Scientist: The target is a DUF6894 family protein from Bradyrhizobium, or possibly one domain of it. Its site combines a helix, strands and loops, with hydrophobic side chains among many acidic ones.

The target sequence is: MSRYFFSIANGHPFEDDEGTDLPDDTAAWREAVLTVRDIESALQPGGCWTLEVRRDGEIIIRIDIRATTIANL

The starting design, an 89-residue helical minibinder, is: SLDDARIMRAKTAYYAILLDPDNEEVASNLARLLAEYFSDEEALRLVEHLREKARRLRQYPASPAEIQRTIRDFARDLRAFVEARRAQQ

This is the structural model for those sequences.
């Protein structure tokens, strides 16, 4: 069991000061993917954000989402 | 625990609602997470309440600190409910 902190950087930052106890880094990856799935539809045209997962003060997972609009909207 | 993971994802779903309160998919995702602890009807009512609060916050720009506090208050209340529910089981 380790304590993992899930935060969103860039754009509208969200910080996790509580953390979540998970069995291992594989479980942390699964929760990170589920988090992305739950919020991905809120991504705006031309928007970006980064999900960061920390363990022991170190970032172990970074998922970068970037929507680039090529055509005029 | 599974409850801790669900609370974490509920926090991020609420954060997404604060950014896009009219997004039906994010609202549905939060309702699904809350349905582990509330009846379906209660979960939907809670989500609609949270969406209305988010719309008010967007009309009156909240500071980053106020946004963080709003999410923390939601998580605190949800955790208290989950813990109370587990104590009854």
């Amino acid at each position: 069991m380790s304590r993992y902190f899930f935060s969103i950087a860039n754009g509208h930052p969200f910080e996790d000061d509580e953390g979540t106890d998970l069995p291992d880094d594989t479980a942390a990856w699964r929760e990170a993917v589920l988090t992305v799935r739950d919020i991905e539809s809120a991504l705006q045209p031309g928007g970006c954000w980064t999900l960061e997962v920390r363990r022991d003060g170190e970032i172990i997972i970074r998922i970068d989402i970037r929507a680039t609009t090529i055509a005029n909207l | 625990s599974l409850d801790d993971a669900r609370i974490m994802r509920a926090k991020t779903a609420y954060y997404a609602i604060l950014l896009d309160p009219d997004n039906e998919e994010v609202a549905s995702n939060l309702a699904r997470l809350l349905a582990e602890y509330f009846s379906d009807e209660e979960a939907l009512r809670l989500v609609e309440h949270l969406r209305e609060k988010a719309r008010r916050l967007r009309q009156y720009p909240a500071s980053p600190a106020e946004i963080q506090r709003t999410i923390r208050d939601f998580a605190r209340d949800l955790r208290a409910f989950v813990e109370a529910r587990r104590a009854q089981q």

Colleague: All structures and binding effects here are computed estimates, and none has been checked by experiment. Each step is compared with the baseline, the best design up to that point. Residues belong to the binder unless I assign them to the target.

Scientist: What happens with N23E, in the loop after helix 1, together with N29A in helix 2?

Colleague: Predicted binding is essentially unchanged, so the baseline stays. Glu23 still hydrogen-bonds to target Ser41 and also touches target Ala42, while Val26 reaches target Ile39. These additions may offset losing the hydrogen bonds that Asn23 and Asn29 make to the target backbone at Ser41 and Asp38.

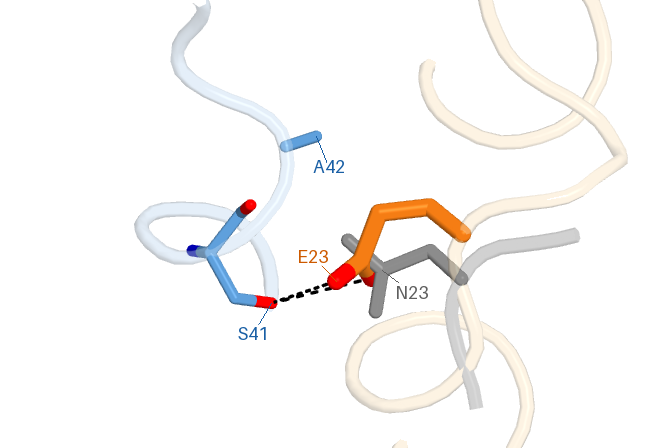
N23E beside target Ser41 and Ala42, with the old side chain gray, the new one orange and target residues blue. Here and below, any dashes link polar atoms that lie close in one sampled model; some don't hold up in repeat predictions, and the text doesn't count them.

Scientist: How about L33F in helix 2 with R72L in helix 4?

Colleague: That is a large predicted loss. Phe33 makes fuller contact with target Asp38, but Leu72 merely rests against target Asp17, where arginine forms a salt bridge. Farther away, Ser1 loses its bond to target Asp21, and Ala5 and Arg9 lose their hold on target Glu31. Removing the charge at 72 is a plausible cause, though the mutations cannot be separated.

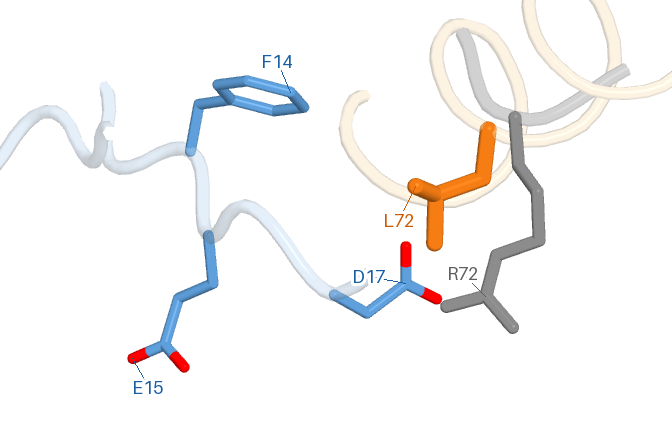
R72L with target Phe14, Glu15 and Asp17.

Scientist: And N29A paired with N23S?

Colleague: This pair is predicted to impair binding. The bonds to the target backbone disappear again, and Ser23 hydrogen-bonds to target Ser41 without nestling against it. Although Asp20 now meets target Ala42, the short serine probably compensates less well than glutamate.

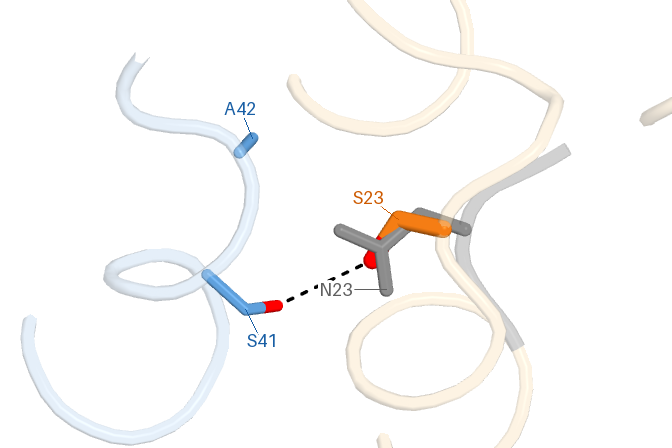
N23S near target Ser41 and Ala42.

Scientist: What do L19N in helix 1 and R32W in helix 2 do?

Colleague: They make little predicted difference and are not kept. Asn19 lies against target His12 as leucine does, and neither side chain at 32 has a consistent partner. Thr12 shifts from target Phe14 to target Ile39, and Arg9 loses its salt bridge to target Glu31.

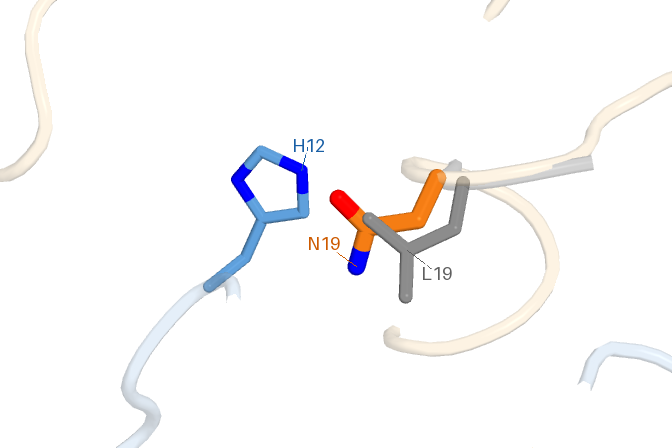
L19N next to target His12.

Scientist: What about I71N and A75V, both in helix 4?

Colleague: They are predicted to impair binding severely. In the baseline, Ile71 leans on target Phe14 and Ala75 grazes target Glu18. The mutant cannot be placed reliably, so its contacts are unknown. A polar amide may suit the aromatic ring poorly, or the branched valine may disturb the helix.

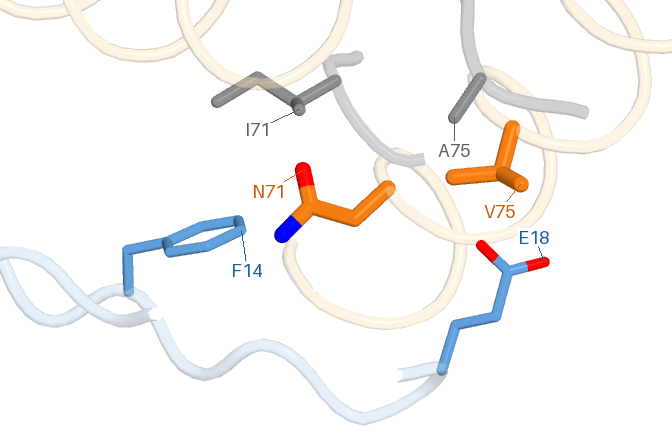
I71N and A75V with target Phe14 and Glu18.

Scientist: How does V26L, in helix 2, fare?

Colleague: It is predicted to improve binding and becomes the baseline. Valine only skims target Asp38, Ser41 and Ala42, whereas leucine settles against target Ile39 and Ala42. Its extra reach seems to cover this hydrophobic patch better, outweighing the loss of Asn23's packing against target Ser41.

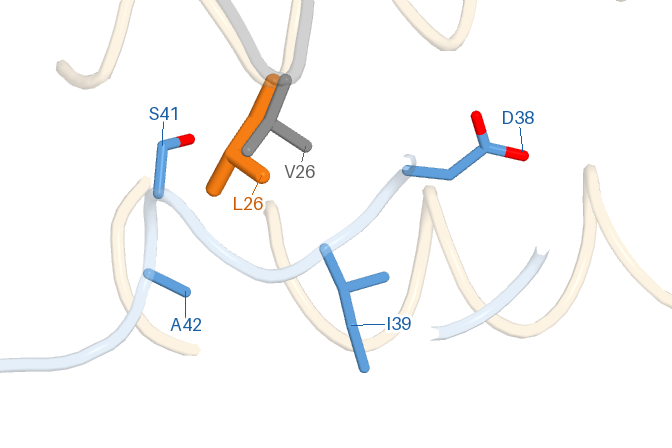
V26L among target Asp38, Ile39, Ser41 and Ala42.

Scientist: What comes of A13L in helix 1?

Colleague: Predicted binding holds level, and alanine stays. Leu13 presses against target Asp38 and Ile39, where alanine hardly reaches Ile39. However, Arg9 loses its bridge to target Glu31, Asn29 no longer packs against target Asp38, and Thr12 swaps target Phe14 for Ile39. The changes may cancel out.

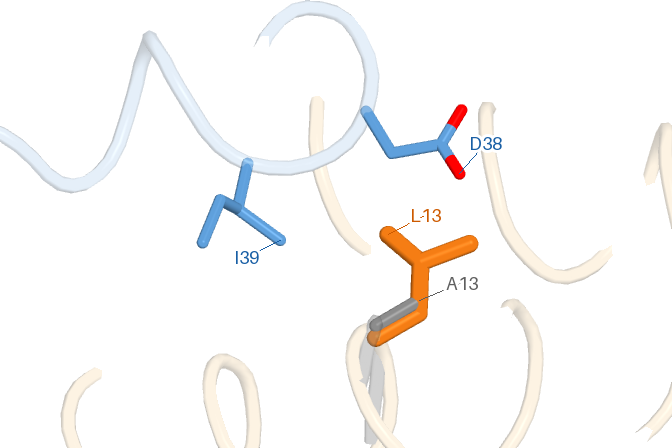
A13L beside target Asp38 and Ile39.

Scientist: And D4N in helix 1 with R32Q in helix 2?

Colleague: Neither a gain nor a loss is predicted, so the baseline stands. The pair removes like charges near target Asp21 and Arg37, respectively, but Asn4 only brushes target Thr20 and Gln32 finds no regular partner. Any relief may be offset by losing Ser1's bond to target Asp21 and Arg9's bridge to target Glu31.

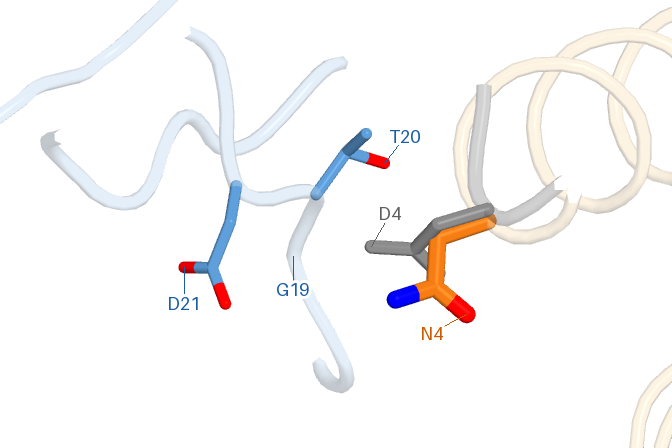
D4N with target Gly19, Thr20 and Asp21.

Scientist: What does the loop mutation P61G do?

Colleague: It is neutral in the predictions and is left behind. Neither proline nor glycine engages the target consistently, so a more flexible backbone here seems to matter little.

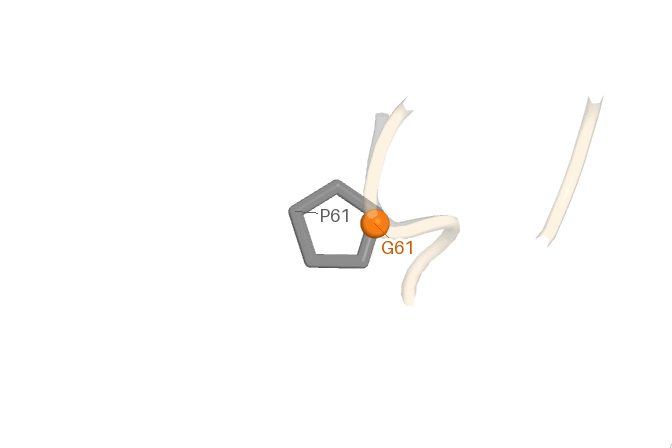
P61G, with no target residue close enough to draw.

Scientist: What about I71E in helix 4?

Colleague: This step brings a predicted loss. Glutamate still touches target Phe14, but Thr12 leaves that ring for target Ile39. A carboxylate is probably a poor neighbor for an aromatic ring in an already acidic target loop.

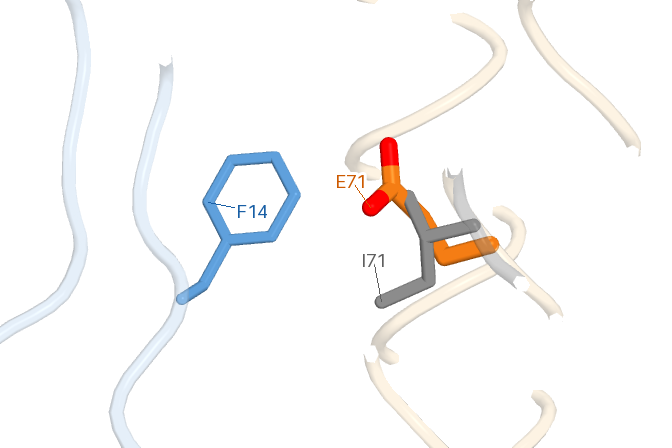
I71E next to target Phe14.

Scientist: And L26F, in helix 2?

Colleague: The predicted loss is large. Leucine fits against target Ile39 and Ala42, but phenylalanine yields no trustworthy arrangement of the complex. The series suggests a size window, with valine too short and a rigid ring too bulky.

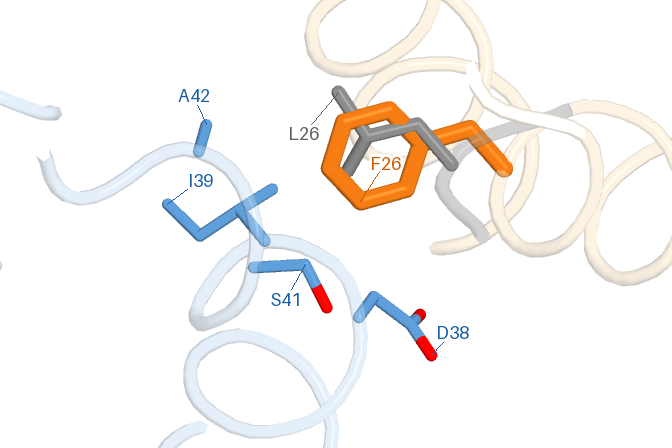
L26F with target Asp38, Ile39, Ser41 and Ala42.

Scientist: How does D20N, in the loop after helix 1, turn out?

Colleague: Predicted binding is about the same, and aspartate remains. It skirts target Ser41, Ala42 and Gln44, while asparagine skirts the latter two. With such glancing contact, the charge appears unimportant.

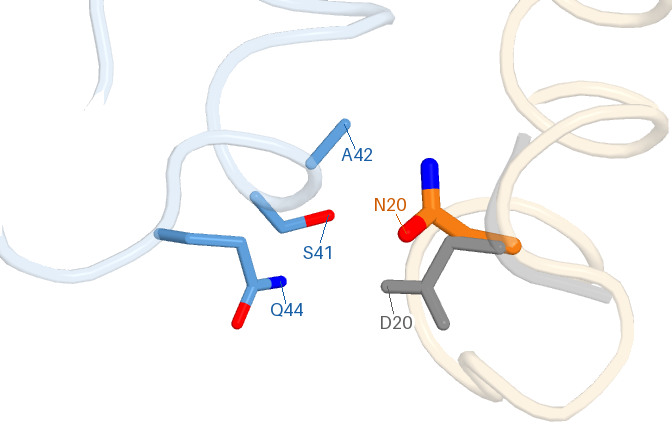
D20N near target Ser41, Ala42 and Gln44.

Scientist: What happens with D4Q and L19F, at opposite ends of helix 1?

Colleague: Together they give a predicted gain, and both join the baseline. Asp4 puts a negative charge near target Asp21, whereas Gln4 lies along target Thr20 and Asp21 and hydrogen-bonds to the latter's backbone and side chain. Phe19 keeps leucine's contact with target His12. Elsewhere, Thr12 gains target Ile39 and Asn29 loses packing against target Asp38. This step alone cannot divide the credit.

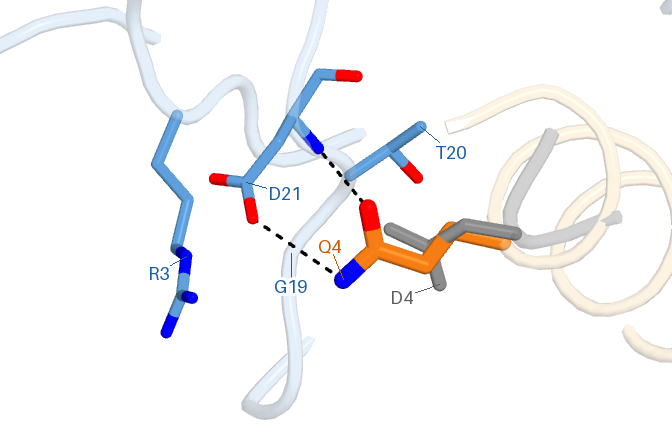
D4Q with target Arg3, Gly19, Thr20 and Asp21.

Scientist: And R9T with T12L, in the middle of that helix?

Colleague: They are predicted to impair binding. Thr9 hydrogen-bonds to target Thr35 and touches target Asp38, but gives up arginine's salt bridges to target Glu31 and Asp38 and its contact with target Leu34. Leu12 keeps target Phe14 and Thr35 while trading target Ile39 for Ile8. The lost charge pairing is a likely cost, though either mutation could contribute.

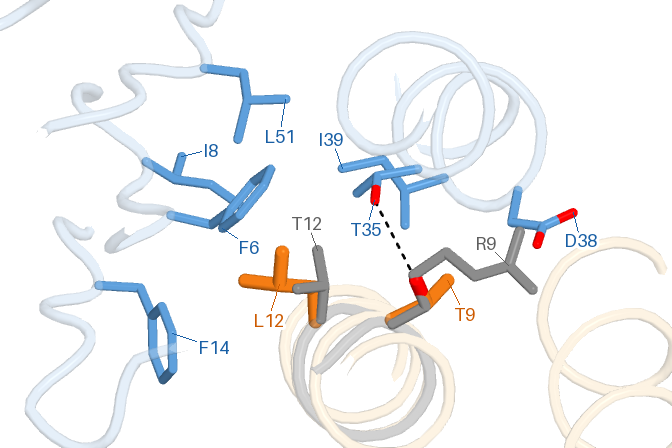
T12L and R9T among target Phe6, Ile8, Phe14, Thr35, Asp38, Ile39 and Leu51.

Scientist: What does Q4D do, with Phe19 still present?

Colleague: The reversal is a predicted loss, so glutamine stays. Aspartate forfeits the packing and hydrogen bonds and again sets its charge near target Asp21. This isolates a contribution from Gln4. Since the earlier pair containing Asn4 shows no benefit, glutamine's length may matter along with its neutrality.

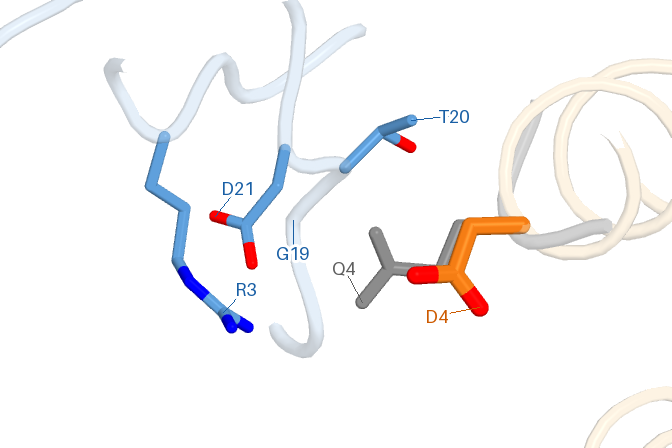
Q4D beside target Arg3, Gly19, Thr20 and Asp21.

Scientist: How about I71A in helix 4?

Colleague: Alanine is predicted to improve binding and is carried forward. Like isoleucine, it touches target Phe14. Tyr15 and Gln68 now hydrogen-bond to the backbone of target Pro13, Gln68 releasing target Glu15, and Asn29 regains its packing against target Asp38. A small nonpolar side chain may let the target loop seat better, without the polarity of asparagine or glutamate.

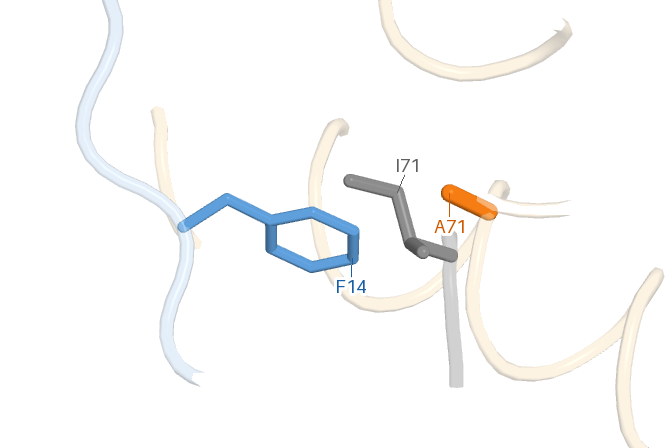
I71A next to target Phe14.

Scientist: What follows from L33E in helix 2?

Colleague: No clear change is predicted, and leucine is retained. Glutamate makes more contact with target Asp38 but brings like charges together. Arg9 also loses its bridge to that aspartate and its contact with target Thr35. The contacts don't explain why this costs so little.

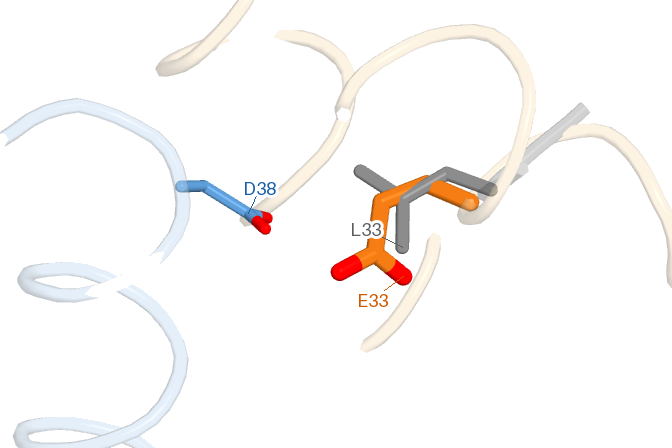
L33E beside target Asp38.

Scientist: And S1K, at the binder's amino terminus?

Colleague: It is predicted to impair binding. Ser1 makes a backbone-to-backbone hydrogen bond with target Asp21, whereas Lys1 only grazes target Met1 and Asp21. Gln4 also slips off target Thr20. Lysine forms no salt bridge and seems to unsettle the local fit.

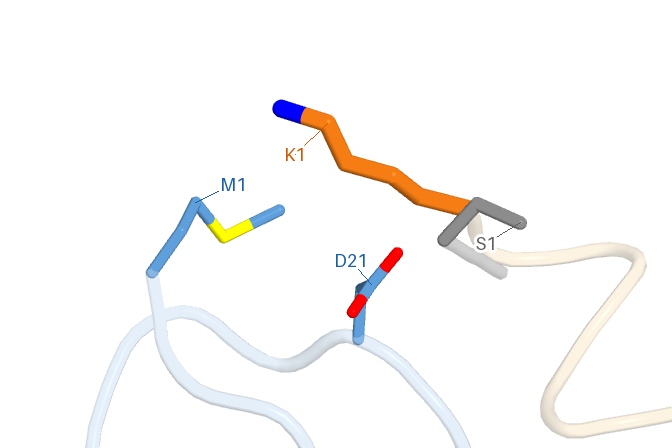
S1K with target Met1 and Asp21.

Scientist: What about N29Q in helix 2?

Colleague: Predicted binding is comparable, so asparagine stays. Glutamine still rests on target Asp38 but lacks the bond to its backbone, and Arg9 loses contact with target Thr35. That backbone bond appears dispensable here.

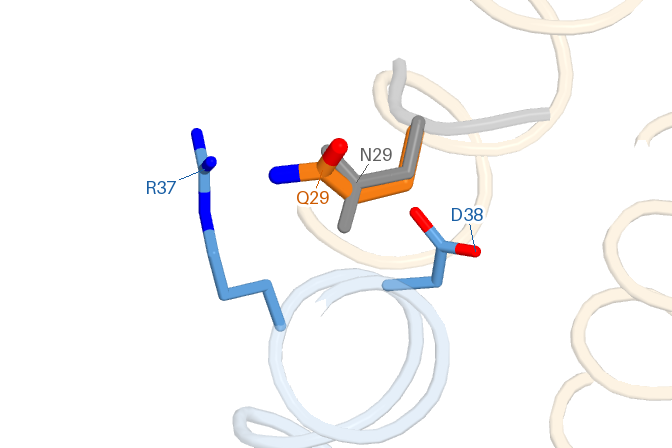
N29Q near target Arg37 and Asp38.

Scientist: Which design is best overall?

Colleague: The one carrying D4Q, L19F, V26L and I71A, with a large predicted gain over the start and a confidently modeled interface.

Its sequence is: SLDQARIMRAKTAYYAILFDPDNEELASNLARLLAEYFSDEEALRLVEHLREKARRLRQYPASPAEIQRTARDFARDLRAFVEARRAQQ

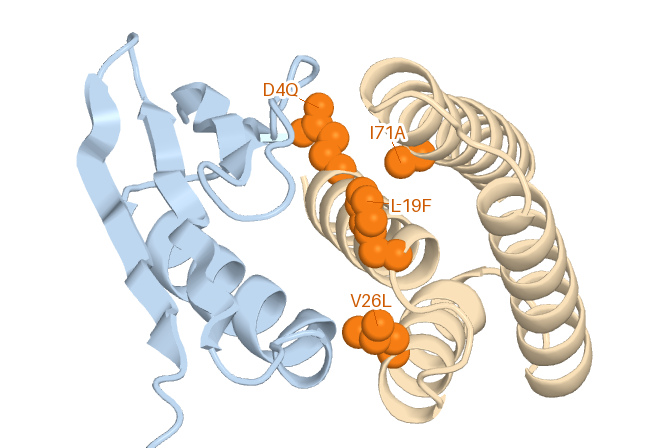
The whole final complex, with the target pale blue, the binder pale orange and the side chains changed by D4Q, L19F, V26L and I71A as orange spheres.

Scientist: So what does this target want from a binder?

Colleague: The predictions favor a closely fitted hydrophobic center. Along helix 1, Met8, Thr12, Tyr15 and Ala16 together cover target Phe6, Ile8, Phe14, Thr35 and Ile39. Size matters in both directions: position 26 favors leucine against target Ile39 and Ala42, while position 71 favors alanine against target Phe14. Phe19 lies on target His12, though its own benefit is unestablished.

Around that center, the favored design meets target acids with positive side chains: Arg9 pairs with target Glu31 and Asp38, Lys11 with target Asp16 and Glu18, Arg32 with target Asp38, Arg72 with target Asp17, and Arg79 with target Glu18. At target Asp21, however, the preference is for hydrogen bonds from a small Ser1 and a long, neutral Gln4. Tyr15 and Gln68 bond to the target loop's backbone, and Asn23 to target Ser41.

The predictions argue against phenylalanine at 26, an acid at 4 or 71, and lysine at 1. With less certainty, because those mutations come in pairs, they also discourage serine at 23, asparagine at 71, and removing the arginines at 9 and 72.